Editing a minibinder against a tea plant cystatin

The target was a cystatin domain-containing protein from Camellia sinensis, the tea plant.

Target sequence: MSAIRTPGSETSPEQKQPSLKTQKLGDDDDNKVKLFRYKGFEIEQQFQMTHEDSLRYSKQVEESGGFDVEAFHPCSYCVIRPLKKLNKSLRKKLERYSKRAIAEFNLKNSTNFQFVKVHKANARVVSGLVYYITFAAKDPAATEFEIFQVSLYAPIAADIRIYLCRIKPKA

Starting binder, a 64-residue minibinder: GSLTDEQKQAFKKELADVLNADVSGAVDKSSSEKEKQKTRAEAAKMTEINHVKLIALWNKEHPQ

The two are predicted to dock like this:
């Protein structure tokens, strides 16, 4: 029986490596976007965030827990990014995760919230995906729904791990 | 353990969905079909690159 004990489940999304550095060596006079070649593909290589953007990003992550971040550039990798347009497959996946999260929350807190819908989500690419999902759920006995936040790790080869599920803090 | 082909392909699909969701949000509604096609091509290329790199990173973190 090998050393195949769920080693991937301990991989923290905060340990994700920075983006590729080898793409900065081009001599292109137009340095706003660099092309990157890999296995016969050509692709635009995005620069790292500027120092100013990095500071603004870090503040947004600290204040919101990663649930409210700007799209600093459409191809900024290695960071939490808003998922602005979910296809059907991804939306259903996030709904499934949110339903699992609210079920665990109900059990731990002796509550009866029922999932309503996903409002928005952010993701970070790691050895898997980390999702930050904002969703609505409603106790049937209440007049108003509540906004919940769940962060979770979806590793490449294992079941998800929920890091946090909470009622969204009020401003 | 080693990732199966099914696991690798499932992750590739998830990466593609996530990267398209991010990239599609940057293309506004007035964007031309040429810009939309370029955006989809960019997402596909980044999906392939990230898939290869992240599988390699996973293997490195989980030696056999």

The site included the target's largely nonpolar Val125 to Tyr131 stretch and Ile156, a lysine-rich segment from Arg81 to Lys93, and strand residues Tyr38, Phe41 and Ile43. The binder met it with two helices. Every structure and binding outcome here was computed, and none came from an experiment. Each mutant was compared with the best design so far, called the template, and only improvements were carried forward.

1. L3I and E14K were made together. The binder's loop residue Leu3 had rested on target Ile156, while Glu14, in helix 1, had touched target Leu129, formed a salt bridge with Lys93 and hydrogen-bonded to Tyr131. Predicted binding came out far weaker than for the template. The mutant could not be placed reliably. Repulsion from target Lys93 was a plausible cause, although neither edit was tested alone.

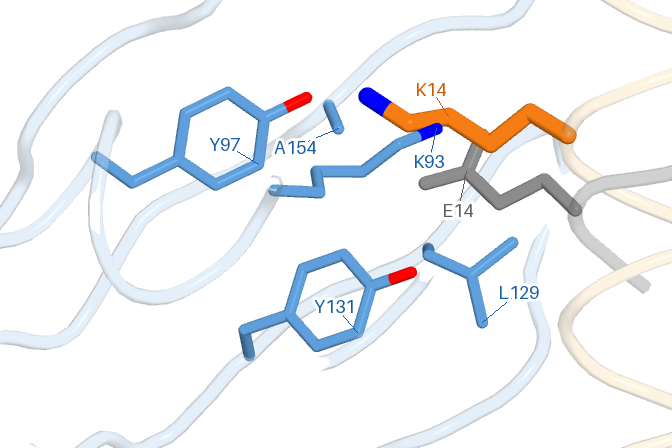
E14K laid onto the template's pose, with the old side chain gray, the new one orange, and target Lys93, Leu129 and Tyr131 blue. In every panel, a dashed line is a polar contact in that particular model; the discussion ignores those that don't recur across predictions.

2. L19F replaced a helix 1 leucine that only grazed target Arg81. In the model, the binder appeared to bind more tightly, and this mutant became the template. Phe19 lay against target Arg81 and Val125 in a shifted pose, suggesting that the broad ring covered surface that leucine could not.

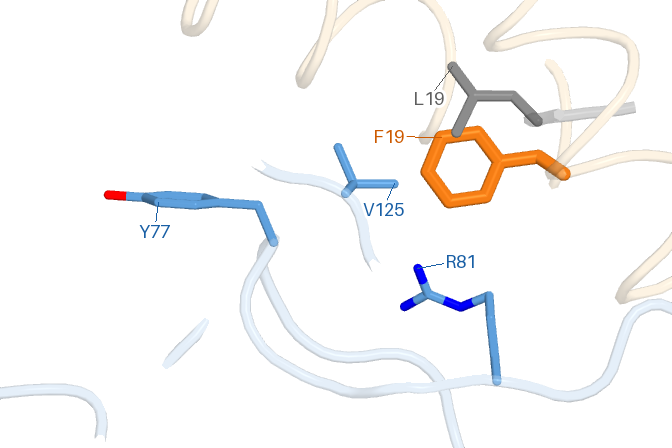
L19F beside target Tyr77, Arg81 and Val125.

3. L3Y and F11L changed two residues resting on target Ile156; Phe11, in helix 1, also covered target Gly128. Predicted affinity went down. The binder shifted, Tyr3 moved to target Ala157, and Leu11 lost Gly128. A ring can lie flat over glycine's exposed backbone, so its removal may have mattered, but either edit could have been responsible.

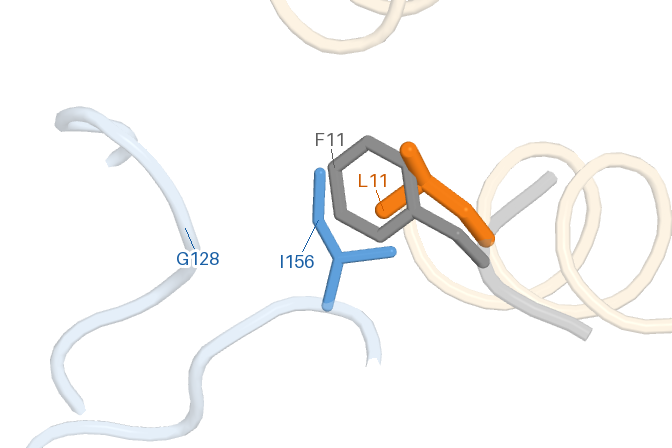
F11L with target Gly128 and Ile156.

4. D22A removed a helix 1 aspartate that formed a salt bridge with target Arg81. This mutant was predicted to bind more tightly, and the edit was kept. The pose adjusted, with Ala22 still against Arg81. The salt bridge may not have repaid the cost of stripping water from aspartate, which is also a poor helix former.

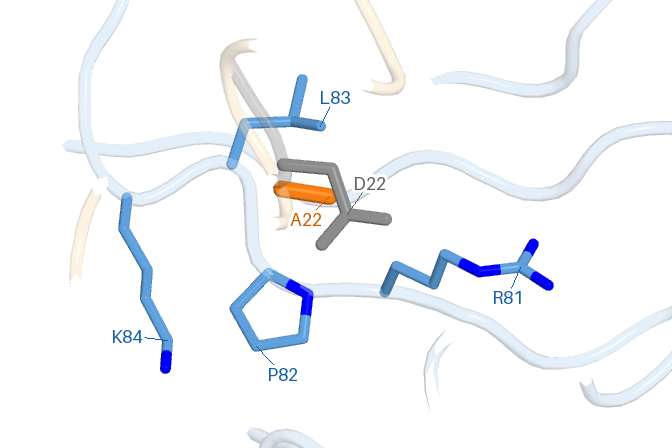
D22A near target Arg81, Pro82, Leu83 and Lys84.

5. D17K reversed the charge of a helix 1 residue that hydrogen-bonded to target Asn87 and touched Leu90. Computed binding came out far weaker than for the template. In an altered pose, Lys17 exchanged both contacts for a hydrogen bond to target Ser89. A positive charge probably suited this lysine-rich part of the target poorly.

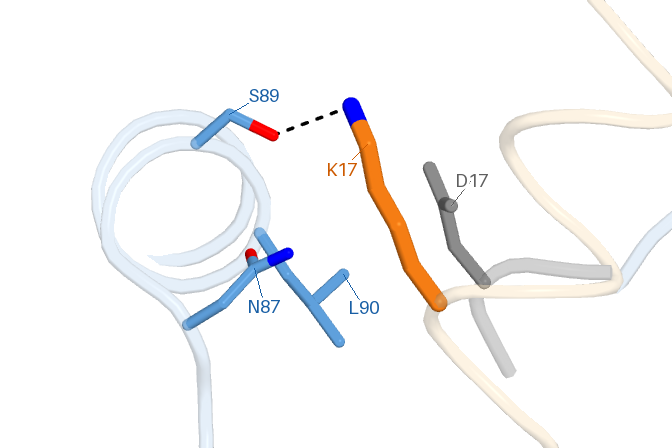
D17K with target Asn87, Ser89 and Leu90.

6. A21V was paired with E48I. Ala21, in helix 1, had nestled against target Leu83 and Leu86, making backbone hydrogen bonds with Lys84 and Lys85; Glu48, in helix 2, had no consistent partner. The modelled binder appeared to bind far less tightly. Val21 still touched that target loop, but the backbone bonds were gone, and Ile48 found no lasting contact. The branched valine may have pushed the backbones apart, though its effect was not isolated.

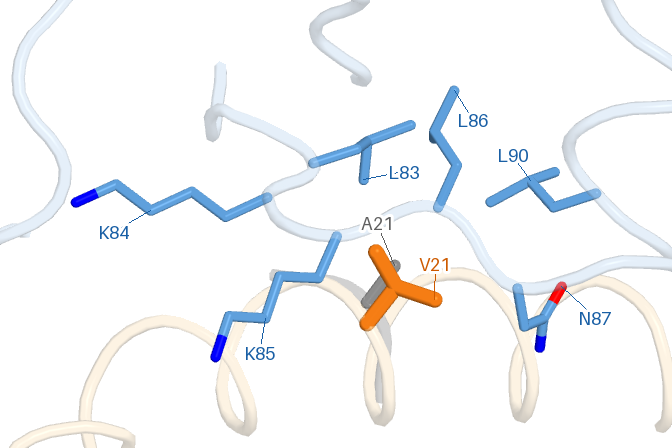
A21V beside the target loop from Leu83 to Asn87.

7. K13R changed a helix 1 lysine that hydrogen-bonded to target Ser89. Predicted affinity stayed about level, so the template stood. The pose shifted and Arg13 held no regular contact, suggesting that the bond had contributed little.

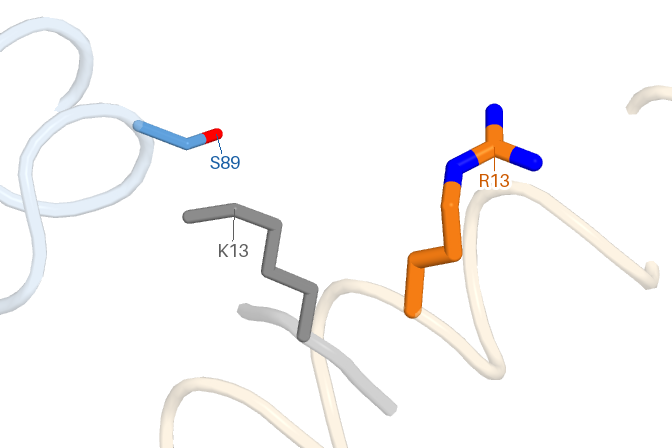
K13R with target Ser89.

8. L54A shortened a helix 2 leucine that leaned on target Val126. This binder was predicted to hold the target more tightly and became the template. Ala54 only skimmed the target, but binder Gln7, Leu15 and Leu57 gained contacts with target Ala157, Leu129 and Val126, respectively. Removing bulk probably let other side chains settle closer.

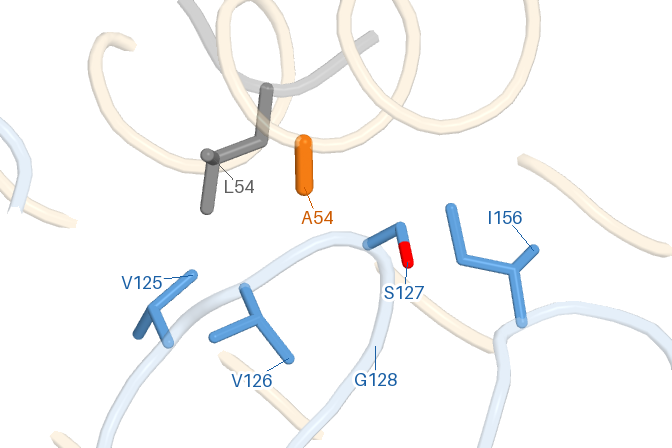
L54A with target Val125 to Gly128 and Ile156.

9. E14G and A21G removed two helix 1 side chains. Glu14 had engaged target Lys93, Leu129 and Tyr131, while Ala21 had touched target Leu83 and bonded to the adjoining backbone. Predicted binding came out far weaker than for the template. No dependable pose emerged. Lost contacts and glycine's tendency to loosen helices were both plausible causes, and the edits' shares could not be separated.

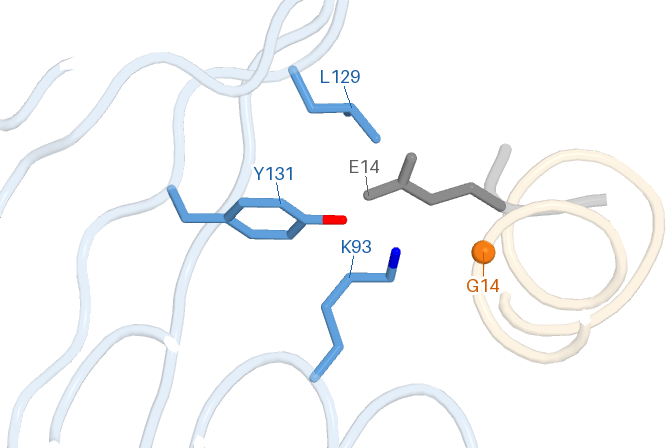
E14G laid onto the template's pose, with target Lys93, Leu129 and Tyr131.

10. K45M and K53R altered helix 2, where Lys45 had brushed target Ile43 and Lys53 had formed a salt bridge with target Glu44. In the prediction, the binder appeared to bind more tightly, and both edits were carried forward. Met45 lay against target Tyr38, Ile43 and Gln45, whereas Arg53 lost the bridge and scarcely reached target Tyr77. Binder Gln37 and Lys38 also met target Phe41. Methionine's flexible, nonpolar chain likely suited this patch, but the gain belonged to the pair.

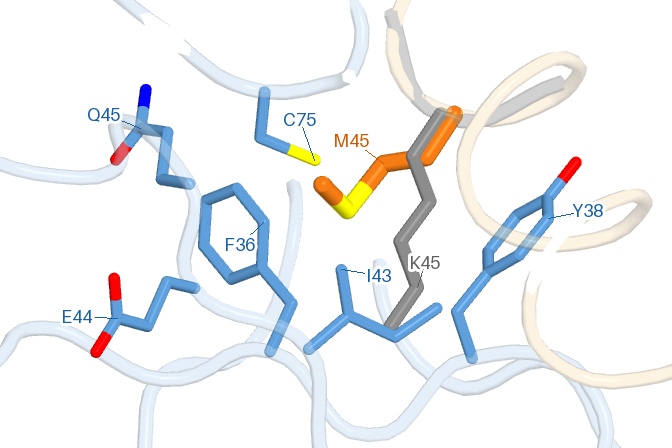
K45M, with the old binder laid onto the new pose, near target Tyr38, Ile43 and Gln45.

11. K38R and M46Q changed helix 2 residues touching target Phe41 and Cys75, respectively. Computed affinity was essentially flat, and neither edit was kept. Both contacts survived, and Arg38 added a hydrogen bond to the backbone of target Glu42. That bond may have offered little over bonding to water.

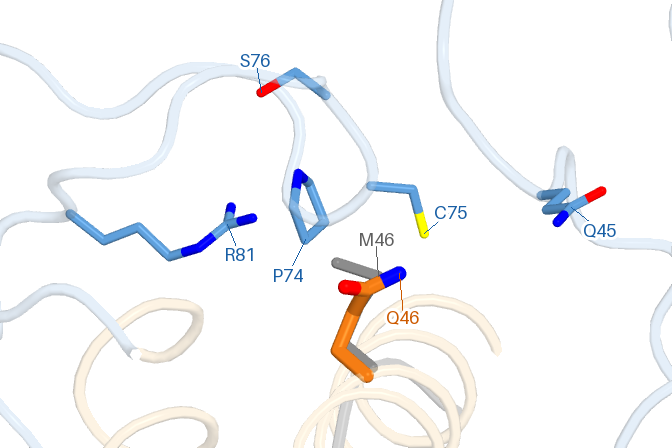
M46Q with target Gln45, Pro74 and Cys75.

12. E42F replaced a helix 2 glutamate lying against target Ile43 and Cys75. This mutant was predicted to bind much like the template. Phe42 retained only Ile43, and binder Met45 lost target Gln45, so any benefit from a nonpolar ring may have been offset.

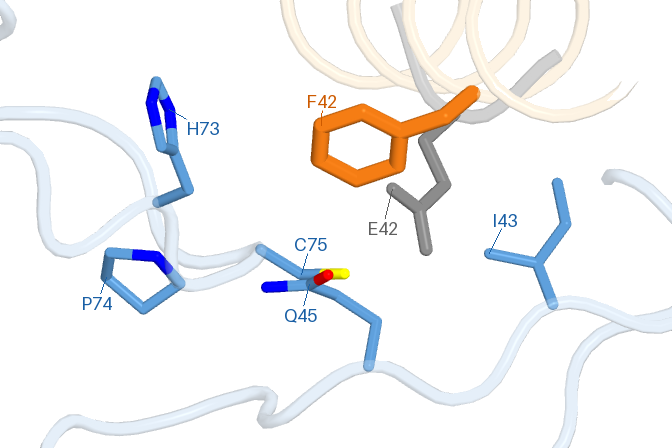
E42F near target Ile43, Gln45 and Cys75.

13. A22F and N50Y enlarged a residue in each helix. Ala22 had touched target Arg81, and Asn50 target Val125. Modelled binding came out about equal to the template's. Phe22 added target Pro82, Leu83 and Ala123, and Tyr50 added target Tyr77. Losses elsewhere, including binder Asp28's salt bridge with target Lys85, may have cancelled these gains.

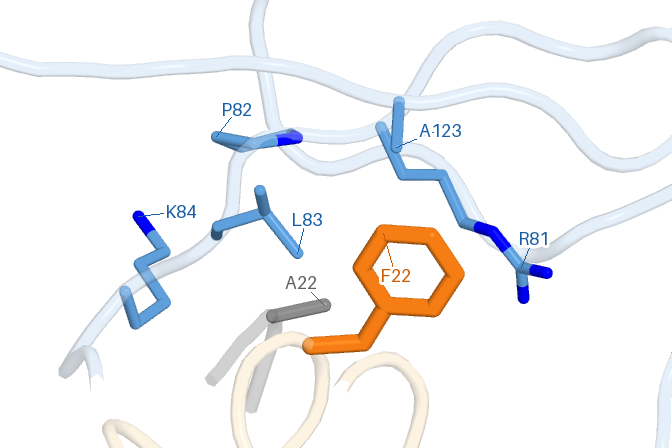
A22F with target Arg81, Pro82, Leu83 and Ala123.

14. I49L reshaped a helix 2 side chain that rested on target Leu20. The binder appeared, in the model, to bind about as tightly as before. Leu49 left Leu20 and only grazed target Gln45, while binder Arg53 settled on target Tyr77. The lost contact was probably minor or replaceable.

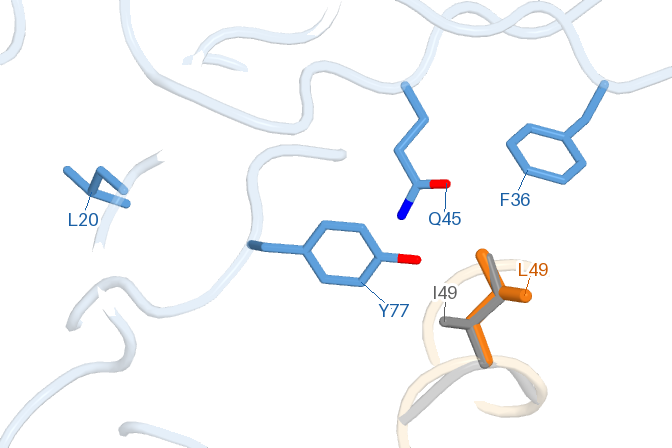
I49L near target Leu20, Gln45 and Tyr77.

15. D17Y came with A44S. Asp17 had hydrogen-bonded to target Asn87 and touched Leu90, and Ala44, in helix 2, had met target Tyr38. Predicted affinity hardly moved. Tyr17 lost the bond but lay across target Asn87, Ser89 and Leu90, while Ser44 hydrogen-bonded to target Tyr38 and Lys39. Unless serine masked a loss, position 17 seemed less to need a negative charge than to disfavor a positive one.

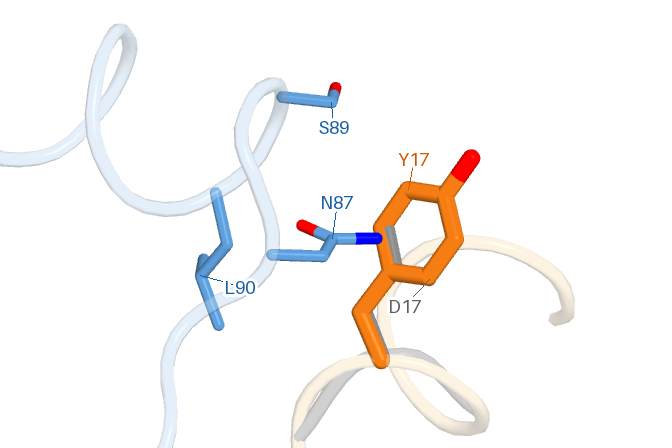
D17Y with target Asn87, Ser89 and Leu90.

16. A22L lengthened the helix 1 alanine beside target Arg81. This mutant was expected to bind much as the template did. Leu22 kept Arg81 and found no new partner, so the extra bulk apparently added little.

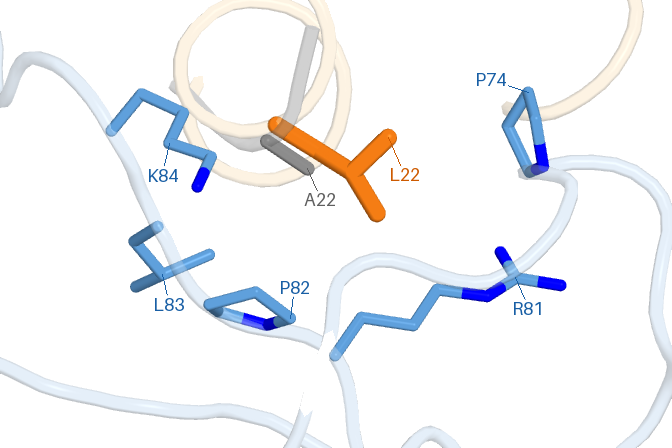
A22L beside target Pro74 and Arg81 to Lys84.

17. F19Y added a hydroxyl to the helix 1 ring lying on target Arg81 and Val125. Predicted binding came out about equal to the template's. Tyr19 kept both contacts, suggesting that the ring itself was what mattered.

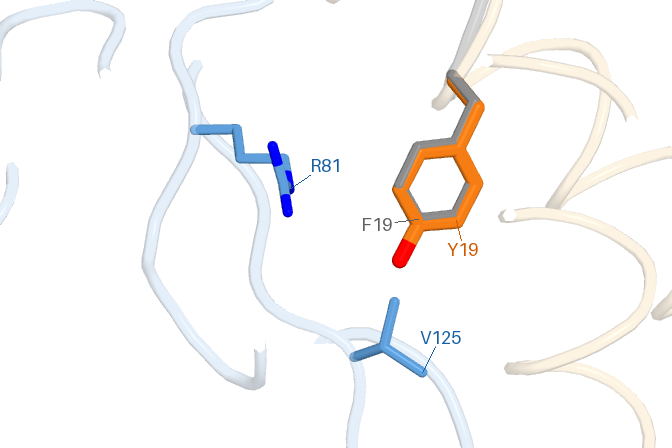
F19Y with target Arg81 and Val125.

18. A22V put a branched side chain in place of the alanine touching target Arg81. The modelled binder appeared to bind about as tightly, and the template was retained. Val22 still met Arg81. Since several nonpolar residues fared alike here, the earlier gain probably came from removing aspartate.

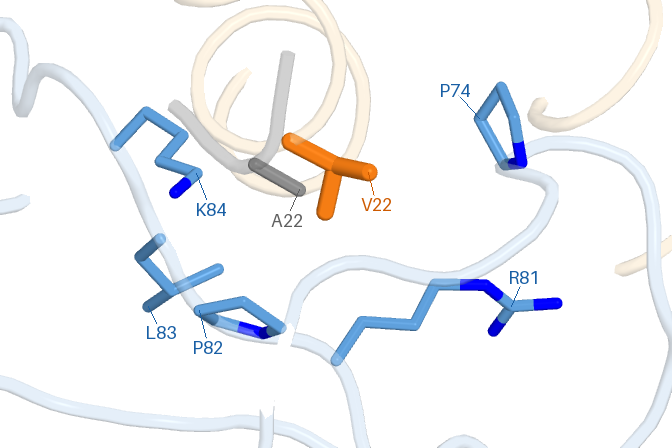
A22V near target Pro74 and Arg81 to Lys84.

The best design overall was mutant 10, carrying L19F, D22A, L54A, K45M and K53R. It was predicted to bind far more tightly than the starting binder.

Final sequence: GSLTDEQKQAFKKELADVFNAAVSGAVDKSSSEKEKQKTRAEAAMMTEINHVRAIALWNKEHPQ

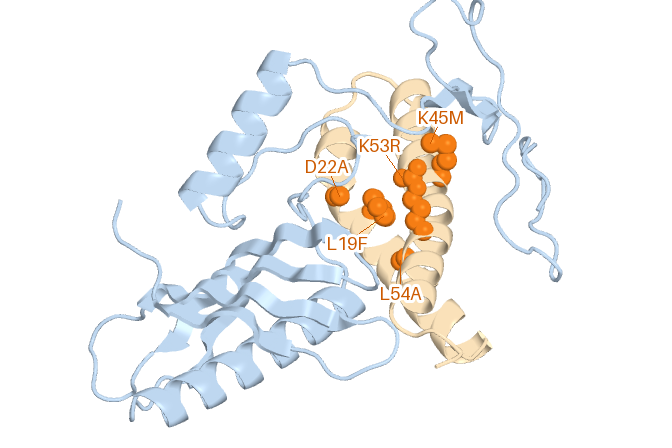
The final complex, with the target pale blue, the binder pale orange and side chains that differ from the start as orange spheres.

In the binder's first helix, the predictions favored an aromatic ring at position 19, against target Arg81 and Val125, and a nonpolar residue at 22, where size mattered little. Paired edits also supported, less directly, keeping Phe11 over target Gly128, Glu14 beside target Lys93 and Tyr131, and a small Ala21 where the two backbones met.

In the second helix, they favored a small residue at 54, near target Val126, and methionine at 45 against target Tyr38 and Ile43, tested only alongside binder Arg53. The choices to avoid were lysine at 17 and aspartate at 22 and, on the evidence of pairs, lysine at 14, valine at 21 and glycine at both. Overall, the predictions favored a close fit with no added positive charge facing the target's lysine-rich segment, and extra contacts alone did not reliably help.